Fitting a nanobody to a Zavarzinia ferredoxin domain

The starting design is a 117-residue nanobody that rests against a (2Fe-2S) ferredoxin domain-containing protein from Zavarzinia, using its framework as well as its CDR loops. All structures and binding outcomes here are computed, and none has been checked by experiment.

The target sequence: MAKDTGKALNTGWDDIVLVCAKCERKLKGGFGPSGKKDLSKVLARALDEQGARIGVVETLCLDVCPRGGVTALLASRPGRFSVIREGTPVEDALAALDLDEAQSG

The starting nanobody: EVQLVESGGGLVQTGGSLRLSCTASGSISDFAFMGWYRQVPGTQYELVAGIISDGIIVYEDSVKGRFTISRDNAKNTLYLQMNSLKPEDTGMYYCAGVLTRGLSASWGQGTQVTVSS

The predicted pose of the binder on its target:
Amino acid sequence: MAKDTGKALNTGWDDIVLVCAKCERKLKGGFGPSGKKDLSKVLARALDEQGARIGVVETLCLDVCPRGGVTALLASRPGRFSVIREGTPVEDALAALDLDEAQSG
Amino acid sequence: EVQLVESGGGLVQTGGSLRLSCTASGSISDFAFMGWYRQVPGTQYELVAGIISDGIIVYEDSVKGRFTISRDNAKNTLYLQMNSLKPEDTGMYYCAGVLTRGLSASWGQGTQVTVSS
Repeated sequence: MAKDTGKALNTGWDDIVLVCAKCERKLKGGFGPSGKKDLSKVLARALDEQGARIGVVETLCLDVCPRGGVTALLASRPGRFSVIREGTPVEDALAALDLDEAQSG
Repeated sequence: EVQLVESGGGLVQTGGSLRLSCTASGSISDFAFMGWYRQVPGTQYELVAGIISDGIIVYEDSVKGRFTISRDNAKNTLYLQMNSLKPEDTGMYYCAGVLTRGLSASWGQGTQVTVSS
């Protein structure tokens, strides 16, 4: 009997950014140069361009959907949720998730 | 409030195997994410393996091909099968998960894994 129901991906990832799909659906974009992209997409592109071994996955609901923002967290820090406001540059979104090398605080 | 209890740790020789179990007091389908974390004394903990509610799985690079995460929703249990163990795998292993509602994570108390060289 298969225990791997759903999407079992053999990834090269060391970590995952979980992004609330409900927040994204309510916001309908708000990110990227044009302001029309979902947060999950701009993060995935940025992490891939950096060569980071970090995937970005939409999850069904984290049930914290702030006005004008998207809730996300890094799986390696499961108690540290971040709210990423629409219009936030991708570099700042990465920093909010402790994914930049400059300084976390 | 969901409680997590780990079991299956122990002392094993290099090359050996262990199977960790994490039993939840409630439904594990309430977690958006569940994972196994480890901490070697004097270091920060790290994510070893994780599984998302829709079945997507991630592994730390050093355990790929040796460790397998799985879950049994009917038994509310998360598993970590650890094969080809190395001394570097020694540490306290924790089960943790992020609930689908609220901004909280549940952590188990940990189970010790010691791999002798």

Residues are numbered sequentially along each chain, without an antibody scheme. The binder's CDR2 lies against the target's Trp13, Asp14, Ile16, Leu18 and Val57, while its CDR3 meets the target's Val64, Pro78 and Phe81. Between them, the binder's Phe33, Tyr37 and Leu47 gather around the target's Ala75. Each candidate is made from, and compared with, the best design so far: the incumbent.

1. In the binder's CDR2, Ile56 only grazes the target's Lys7, Leu9 and Val57. A basic question first: what does Ile56Leu do to predicted affinity? It raises it, and this candidate becomes the incumbent. Leu56 settles against the target's Leu9, Thr11 and Trp13, and neighboring Ile57 gains a backbone hydrogen bond to that threonine. Leucine branches farther from the backbone than isoleucine, which probably suits this patch better.

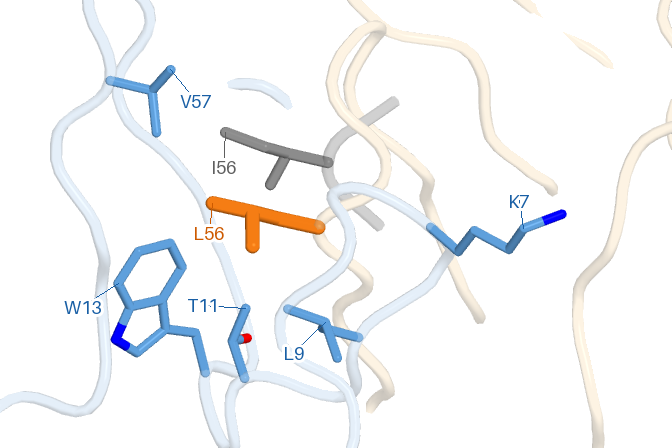
Ile56Leu near the target's Leu9, Thr11 and Trp13, with the old side chain gray, the new one orange and target residues blue. Throughout, dashed lines are the polar contacts of just the one model drawn; the text follows the consensus of the predictions, so the two can differ.

2. The binder's Leu56 now rests on the target's Leu9, Thr11 and Trp13. Would Leu56Val be expected to raise or lower binding? Lower it, and by a lot. Valine keeps only the Trp13 contact, and the backbone hydrogen bond from the binder's Gly55 to the target's Leu9 disappears. The shorter side chain seems unable to span the patch.

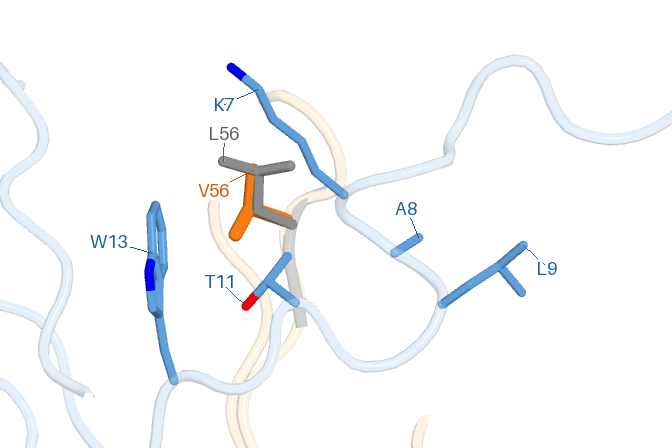
Leu56Val beside the target's Leu9, Thr11 and Trp13.

3. The binder's Tyr59 leans on the target's Asn10 and pairs backbone to backbone with Trp13. A quick check on Tyr59Arg: predicted gain, loss or wash? A wash, so the incumbent stays. Arginine hydrogen-bonds to Asn10 and preserves the pairing, suggesting that the backbone matters more here than the side chain.

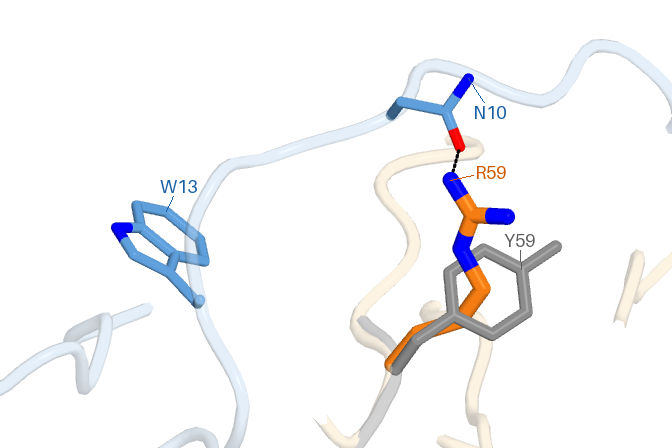
Tyr59Arg with the target's Asn10 and Trp13.

4. Val58, also in CDR2, nestles against the target's Trp13, Asp14 and Ile16. Will Val58Thr let the binder engage more strongly in the model? No, far less strongly, and the complex can no longer be placed reliably. Threonine has nearly valine's shape, so the likely problem is a hydroxyl where a methyl met nonpolar side chains.

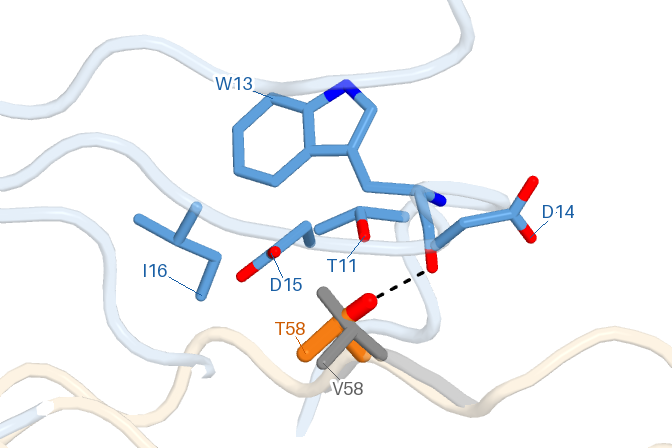
Val58Thr among the target's Trp13, Asp14 and Ile16.

5. The binder's Tyr59 still contacts the target's Asn10 and Trp13, while Thr100 in CDR3 skims the target from Thr59 to Leu62. Do Tyr59Ala and Thr100Tyr together leave predicted affinity unchanged? No, it increases, and both replacements carry forward. Ala59 retains the backbone bond to Trp13, and Tyr100 lies against the target's Leu60. A ring covering a leucine is a plausible gain, though this pair cannot divide the credit.

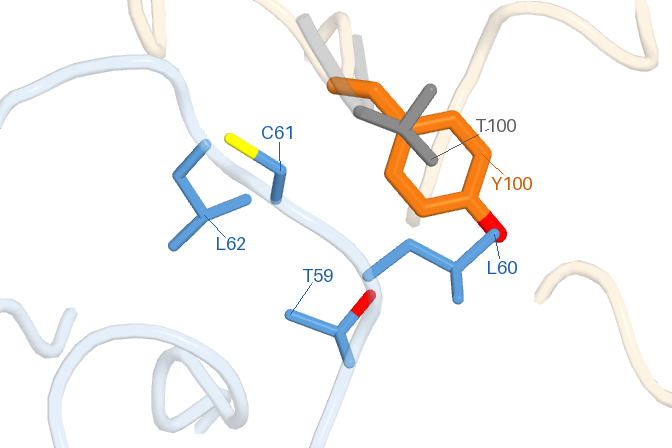
Thr100Tyr alongside the target's Thr59, Leu60, Cys61 and Leu62.

6. The binder's Ile57 touches the target's Asn10 and forms backbone hydrogen bonds with Leu9 and Thr11. Is the Ile57Val candidate predicted to bind less or more avidly? About equally, and it is not kept. Valine preserves those bonds and touches the target's Ala8 instead of Asn10. Both residues favor an extended backbone, which may be what counts.

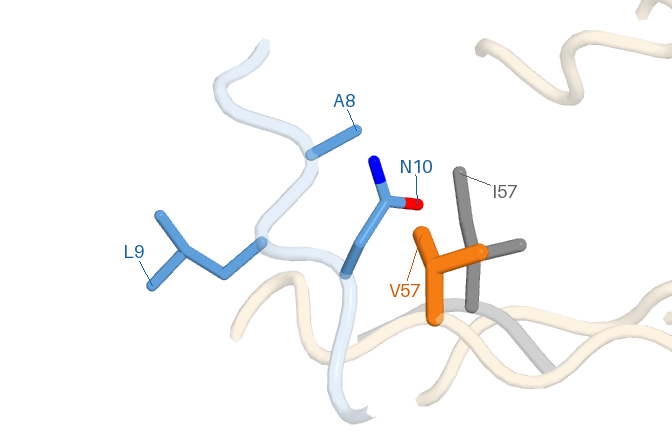
Ile57Val next to the target's Ala8, Leu9 and Asn10.

7. Phe33 in the binder's CDR1 sits on the target's Ala75, and Leu56 on Leu9, Thr11 and Trp13. What do Phe33Leu and Leu56Ile do to computed affinity? They leave it about where it is, and neither is kept. Leu33 reaches the target's Leu18 as well as Ala75. Ile56 holds Trp13 and meets the target's Val57, but lets go of Leu9 and Thr11. Since leucine beat isoleucine here earlier, a gain at 33 may be offsetting a loss at 56.

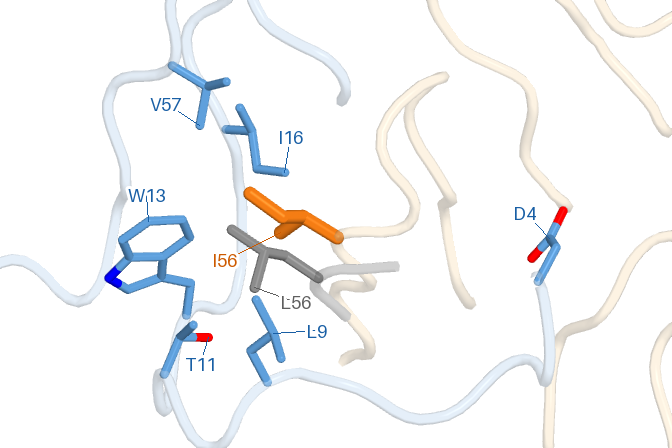
Leu56Ile amid the target's Leu9, Thr11, Trp13 and Val57.

8. The binder's Val58 still sits against the target's Trp13, Asp14 and Ile16. Relative to the present incumbent, would Val58Thr be expected to raise or lower binding? Lower it sharply. This time there is a pose to inspect: threonine touches Trp13 and Ile16 and hydrogen-bonds to the target backbone from Trp13 to Asp15. Those bonds apparently fail to repay the cost of taking a hydroxyl out of water.

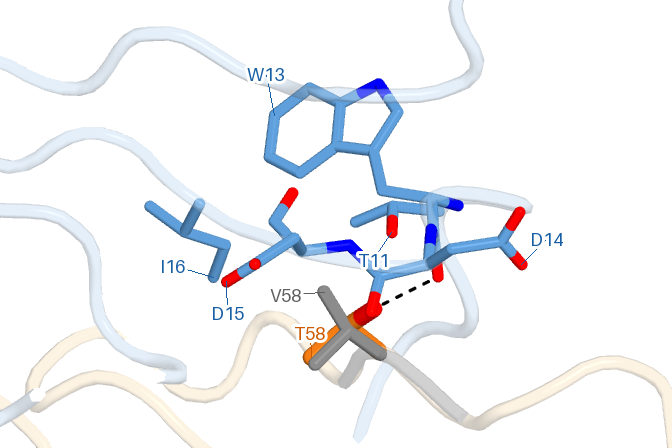
Val58Thr with the target's Trp13, Asp14, Asp15 and Ile16.

9. The binder's Phe33 covers the target's Ala75, and Arg101 in CDR3 forms a salt bridge with the target's Asp63. Are Phe33Asn and Arg101Leu together a predicted gain, loss or wash? A large loss, with no trustworthy arrangement of the complex. One replacement makes a nonpolar contact polar, and the other removes the aspartate's charged partner. Either or both could be responsible.

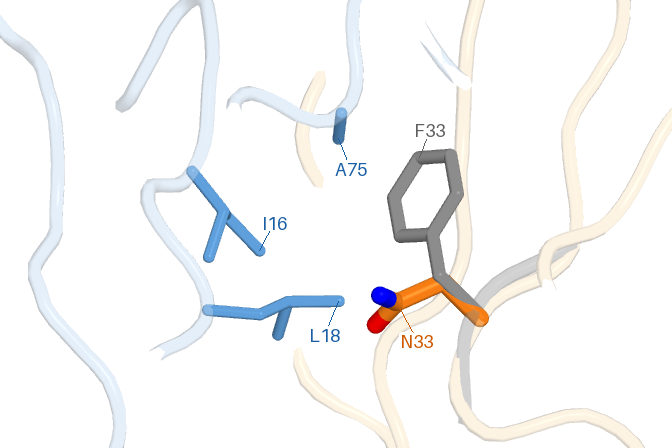
Phe33Asn, laid onto the earlier design's pose, near the target's Ile16, Leu18 and Ala75.

10. The binder's Val58 meets the target's Trp13, Asp14 and Ile16, while Val98 in CDR3 meets Leu73 and Pro78. Will Val58Ile and Val98Tyr strengthen the modelled binding? No, they weaken it greatly, leaving the pose uncertain. Both add bulk where valine already makes contact, so crowding is a reasonable guess, but neither can be blamed alone.

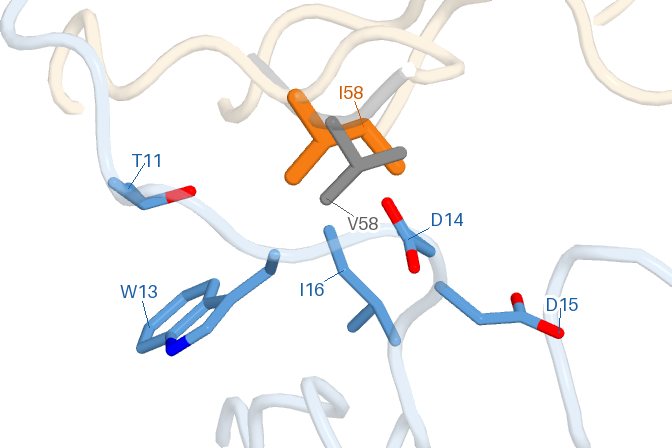
Val58Ile beside the target's Trp13, Asp14 and Ile16.

11. Leu103 in CDR3 touches the target's Leu62, Val64, Thr71 and Phe81. Does Leu103Phe leave predicted affinity as it is? No, affinity rises, giving a new incumbent. The ring keeps Thr71 and Phe81, and trades the other contacts for the target's Cys20 and Thr59. A broad aromatic side chain probably fills this largely nonpolar site more completely.

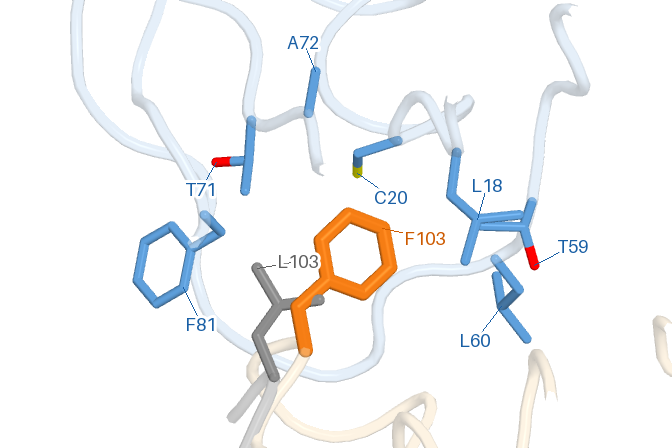
Leu103Phe among the target's Cys20, Thr59, Thr71 and Phe81.

12. Also in CDR3, Gly102 brushes the target's Asp63 and Phe81, and Ala105 rests on Pro78. With Gly102Ala and Ala105Met, is the binder expected to hold on less or more avidly? Much less avidly. Ala102 finds no lasting contact and Met105 still touches only Pro78, while the binder's Val98 loses that proline and its Tyr37 loses the target's Ser76. The loop may need glycine's flexibility, or methionine may crowd its neighbors.

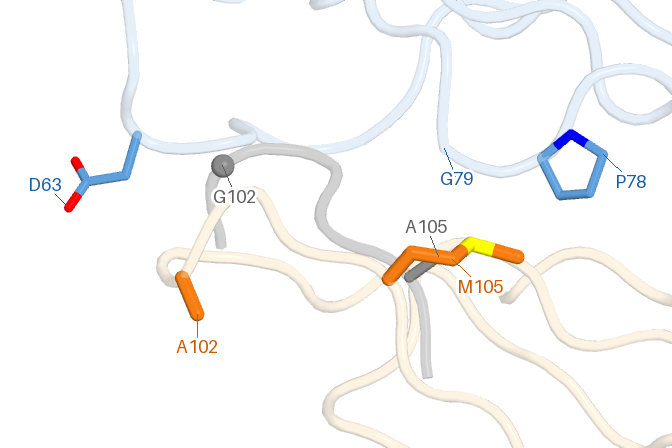
Gly102Ala and Ala105Met near the target's Asp63, Pro78 and Gly79.

13. The binder's Ile57 touches the target's Ala8 and Asn10, with its backbone bonded to Leu9 and Thr11. What does Ile57Pro do to predicted affinity? It reduces it severely, and no dependable pose emerges. Proline has no backbone NH to donate and restricts the chain's shape, so it likely breaks the pairing that valine preserved.

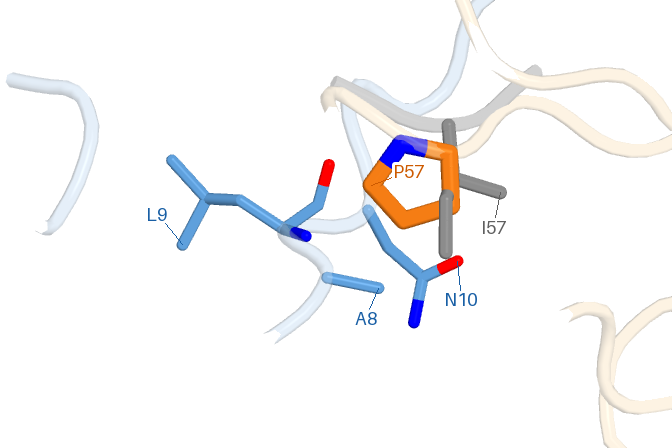
Ile57Pro, laid onto the earlier design's pose, by the target's Ala8, Leu9 and Asn10.

14. The binder's Tyr100 lies across the target's Leu60 and Leu62, and Gly102 lightly meets Asp63 and Phe81. Would Tyr100Asn with Gly102Ser be expected to raise or lower binding? Lower it. Asn100 only skims the target from Thr59 to Cys61, and Ser102 makes no consistent contact. Uncovering the leucines is a likely cost, though the serine may contribute.

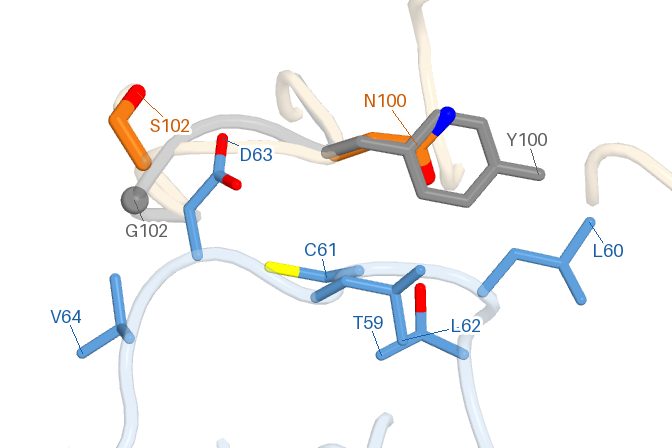
Tyr100Asn and Gly102Ser along the target's stretch from Thr59 to Val64.

15. Ile51 in CDR2 has no regular contact with the target. Is Ile51Ser a predicted gain, loss or wash? A loss. Serine makes no lasting contact either, but the binder's Leu56 slips off the target's Thr11, and Ile57 loses both Asn10 and a backbone bond to Thr11. Ile51 probably braces CDR2 from within.

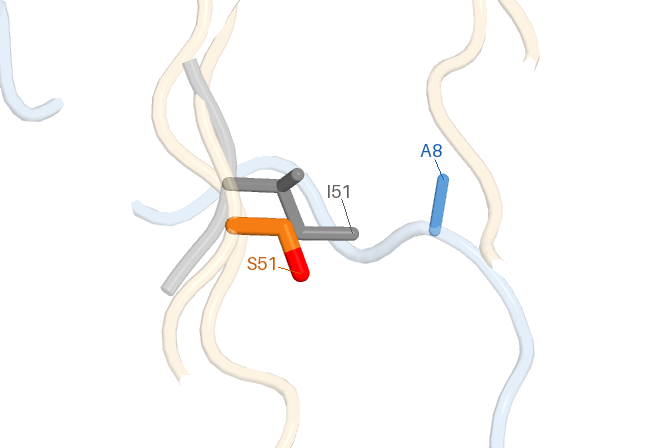
Ile51Ser with the target's Ala8.

16. The incumbent's Tyr100 still covers the target's Leu60 and Leu62. Will Tyr100Ala let it engage more strongly in the model? No, less strongly. Alanine makes only glancing contact from Leu60 to Leu62. With nothing else replaced, this is good evidence that the tyrosine side chain contributes.

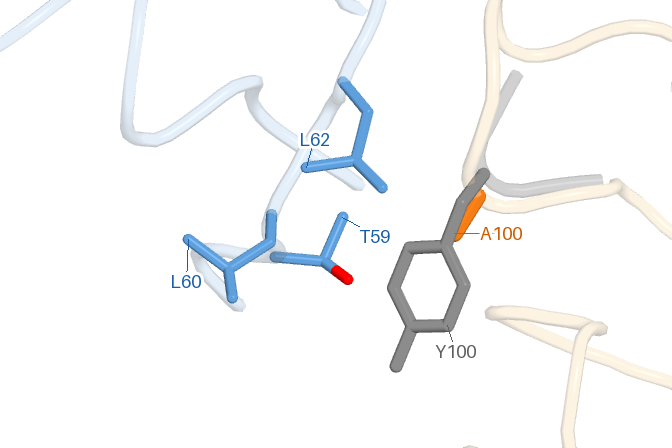
Tyr100Ala near the target's Thr59, Leu60 and Leu62.

17. Tyr100Gln replaces that same ring over the target's Leu60 and Leu62 with a flexible amide. Does it leave computed affinity intact? No, affinity drops. Glutamine hardly meets the target from Thr59 to Leu62. Taken with alanine and asparagine, this suggests that the leucines favor a broad nonpolar face, and length alone is not enough.

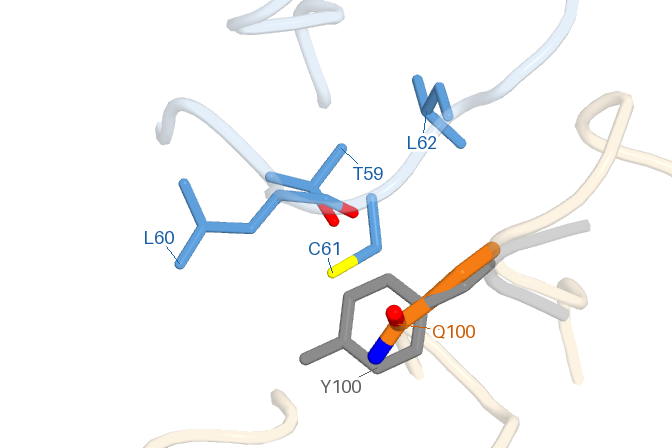
Tyr100Gln beside the target's Thr59, Leu60, Cys61 and Leu62.

18. Ile52 in CDR2 now leans on the target's Val57. Is the Ile52Thr candidate predicted to bind less or more avidly? More avidly, and it takes over as incumbent. Threonine gives up that contact and just grazes the target's Ile16, so the contacts do not explain the gain.

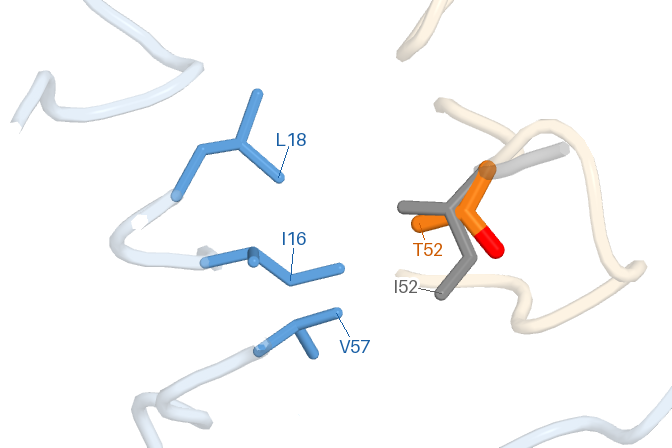
Ile52Thr near the target's Ile16, Leu18 and Val57.

The best design overall carries Ile52Thr, Ile56Leu, Tyr59Ala, Thr100Tyr and Leu103Phe. Its interface is modelled with confidence, and it is predicted to bind far better than the starting design.

Its sequence: EVQLVESGGGLVQTGGSLRLSCTASGSISDFAFMGWYRQVPGTQYELVAGITSDGLIVAEDSVKGRFTISRDNAKNTLYLQMNSLKPEDTGMYYCAGVLYRGFSASWGQGTQVTVSS

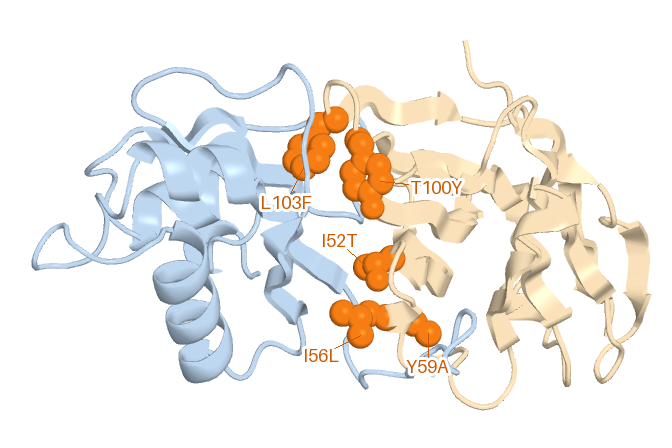
The final complex, with the target pale blue, the binder pale orange and the side chains that differ from the start as orange spheres.

So what does this target want? The predictions favor a CDR2 whose backbone, at binder positions 55, 57 and 59, pairs with the target's loop from Leu9 to Trp13. Leucine suits 56 and valine suits 58, with Ile51 as a likely support. Position 57 accepts isoleucine or valine, 59 tolerates quite different side chains, and threonine is preferred to isoleucine at 52.

In CDR3, they favor aromatic rings: tyrosine at 100 over the target's Leu60 and Leu62, and phenylalanine at 103 against its Thr71, Leu73 and Phe81. The best design also retains Arg101's salt bridge to the target's Asp63 and Gly102's backbone bond to its Leu62. The binder's Phe33, Tyr37, Leu47, Val98, Ala105 and Trp107 cover the target around Ala75 and Pro78.

The predictions argue against valine at 56, proline at 57, threonine at 58, serine at 51, and alanine or an amide at 100. Added bulk at 58, 98, 102 or 105, asparagine at 33 and losing Arg101 also call for caution, though each was tried only alongside another replacement.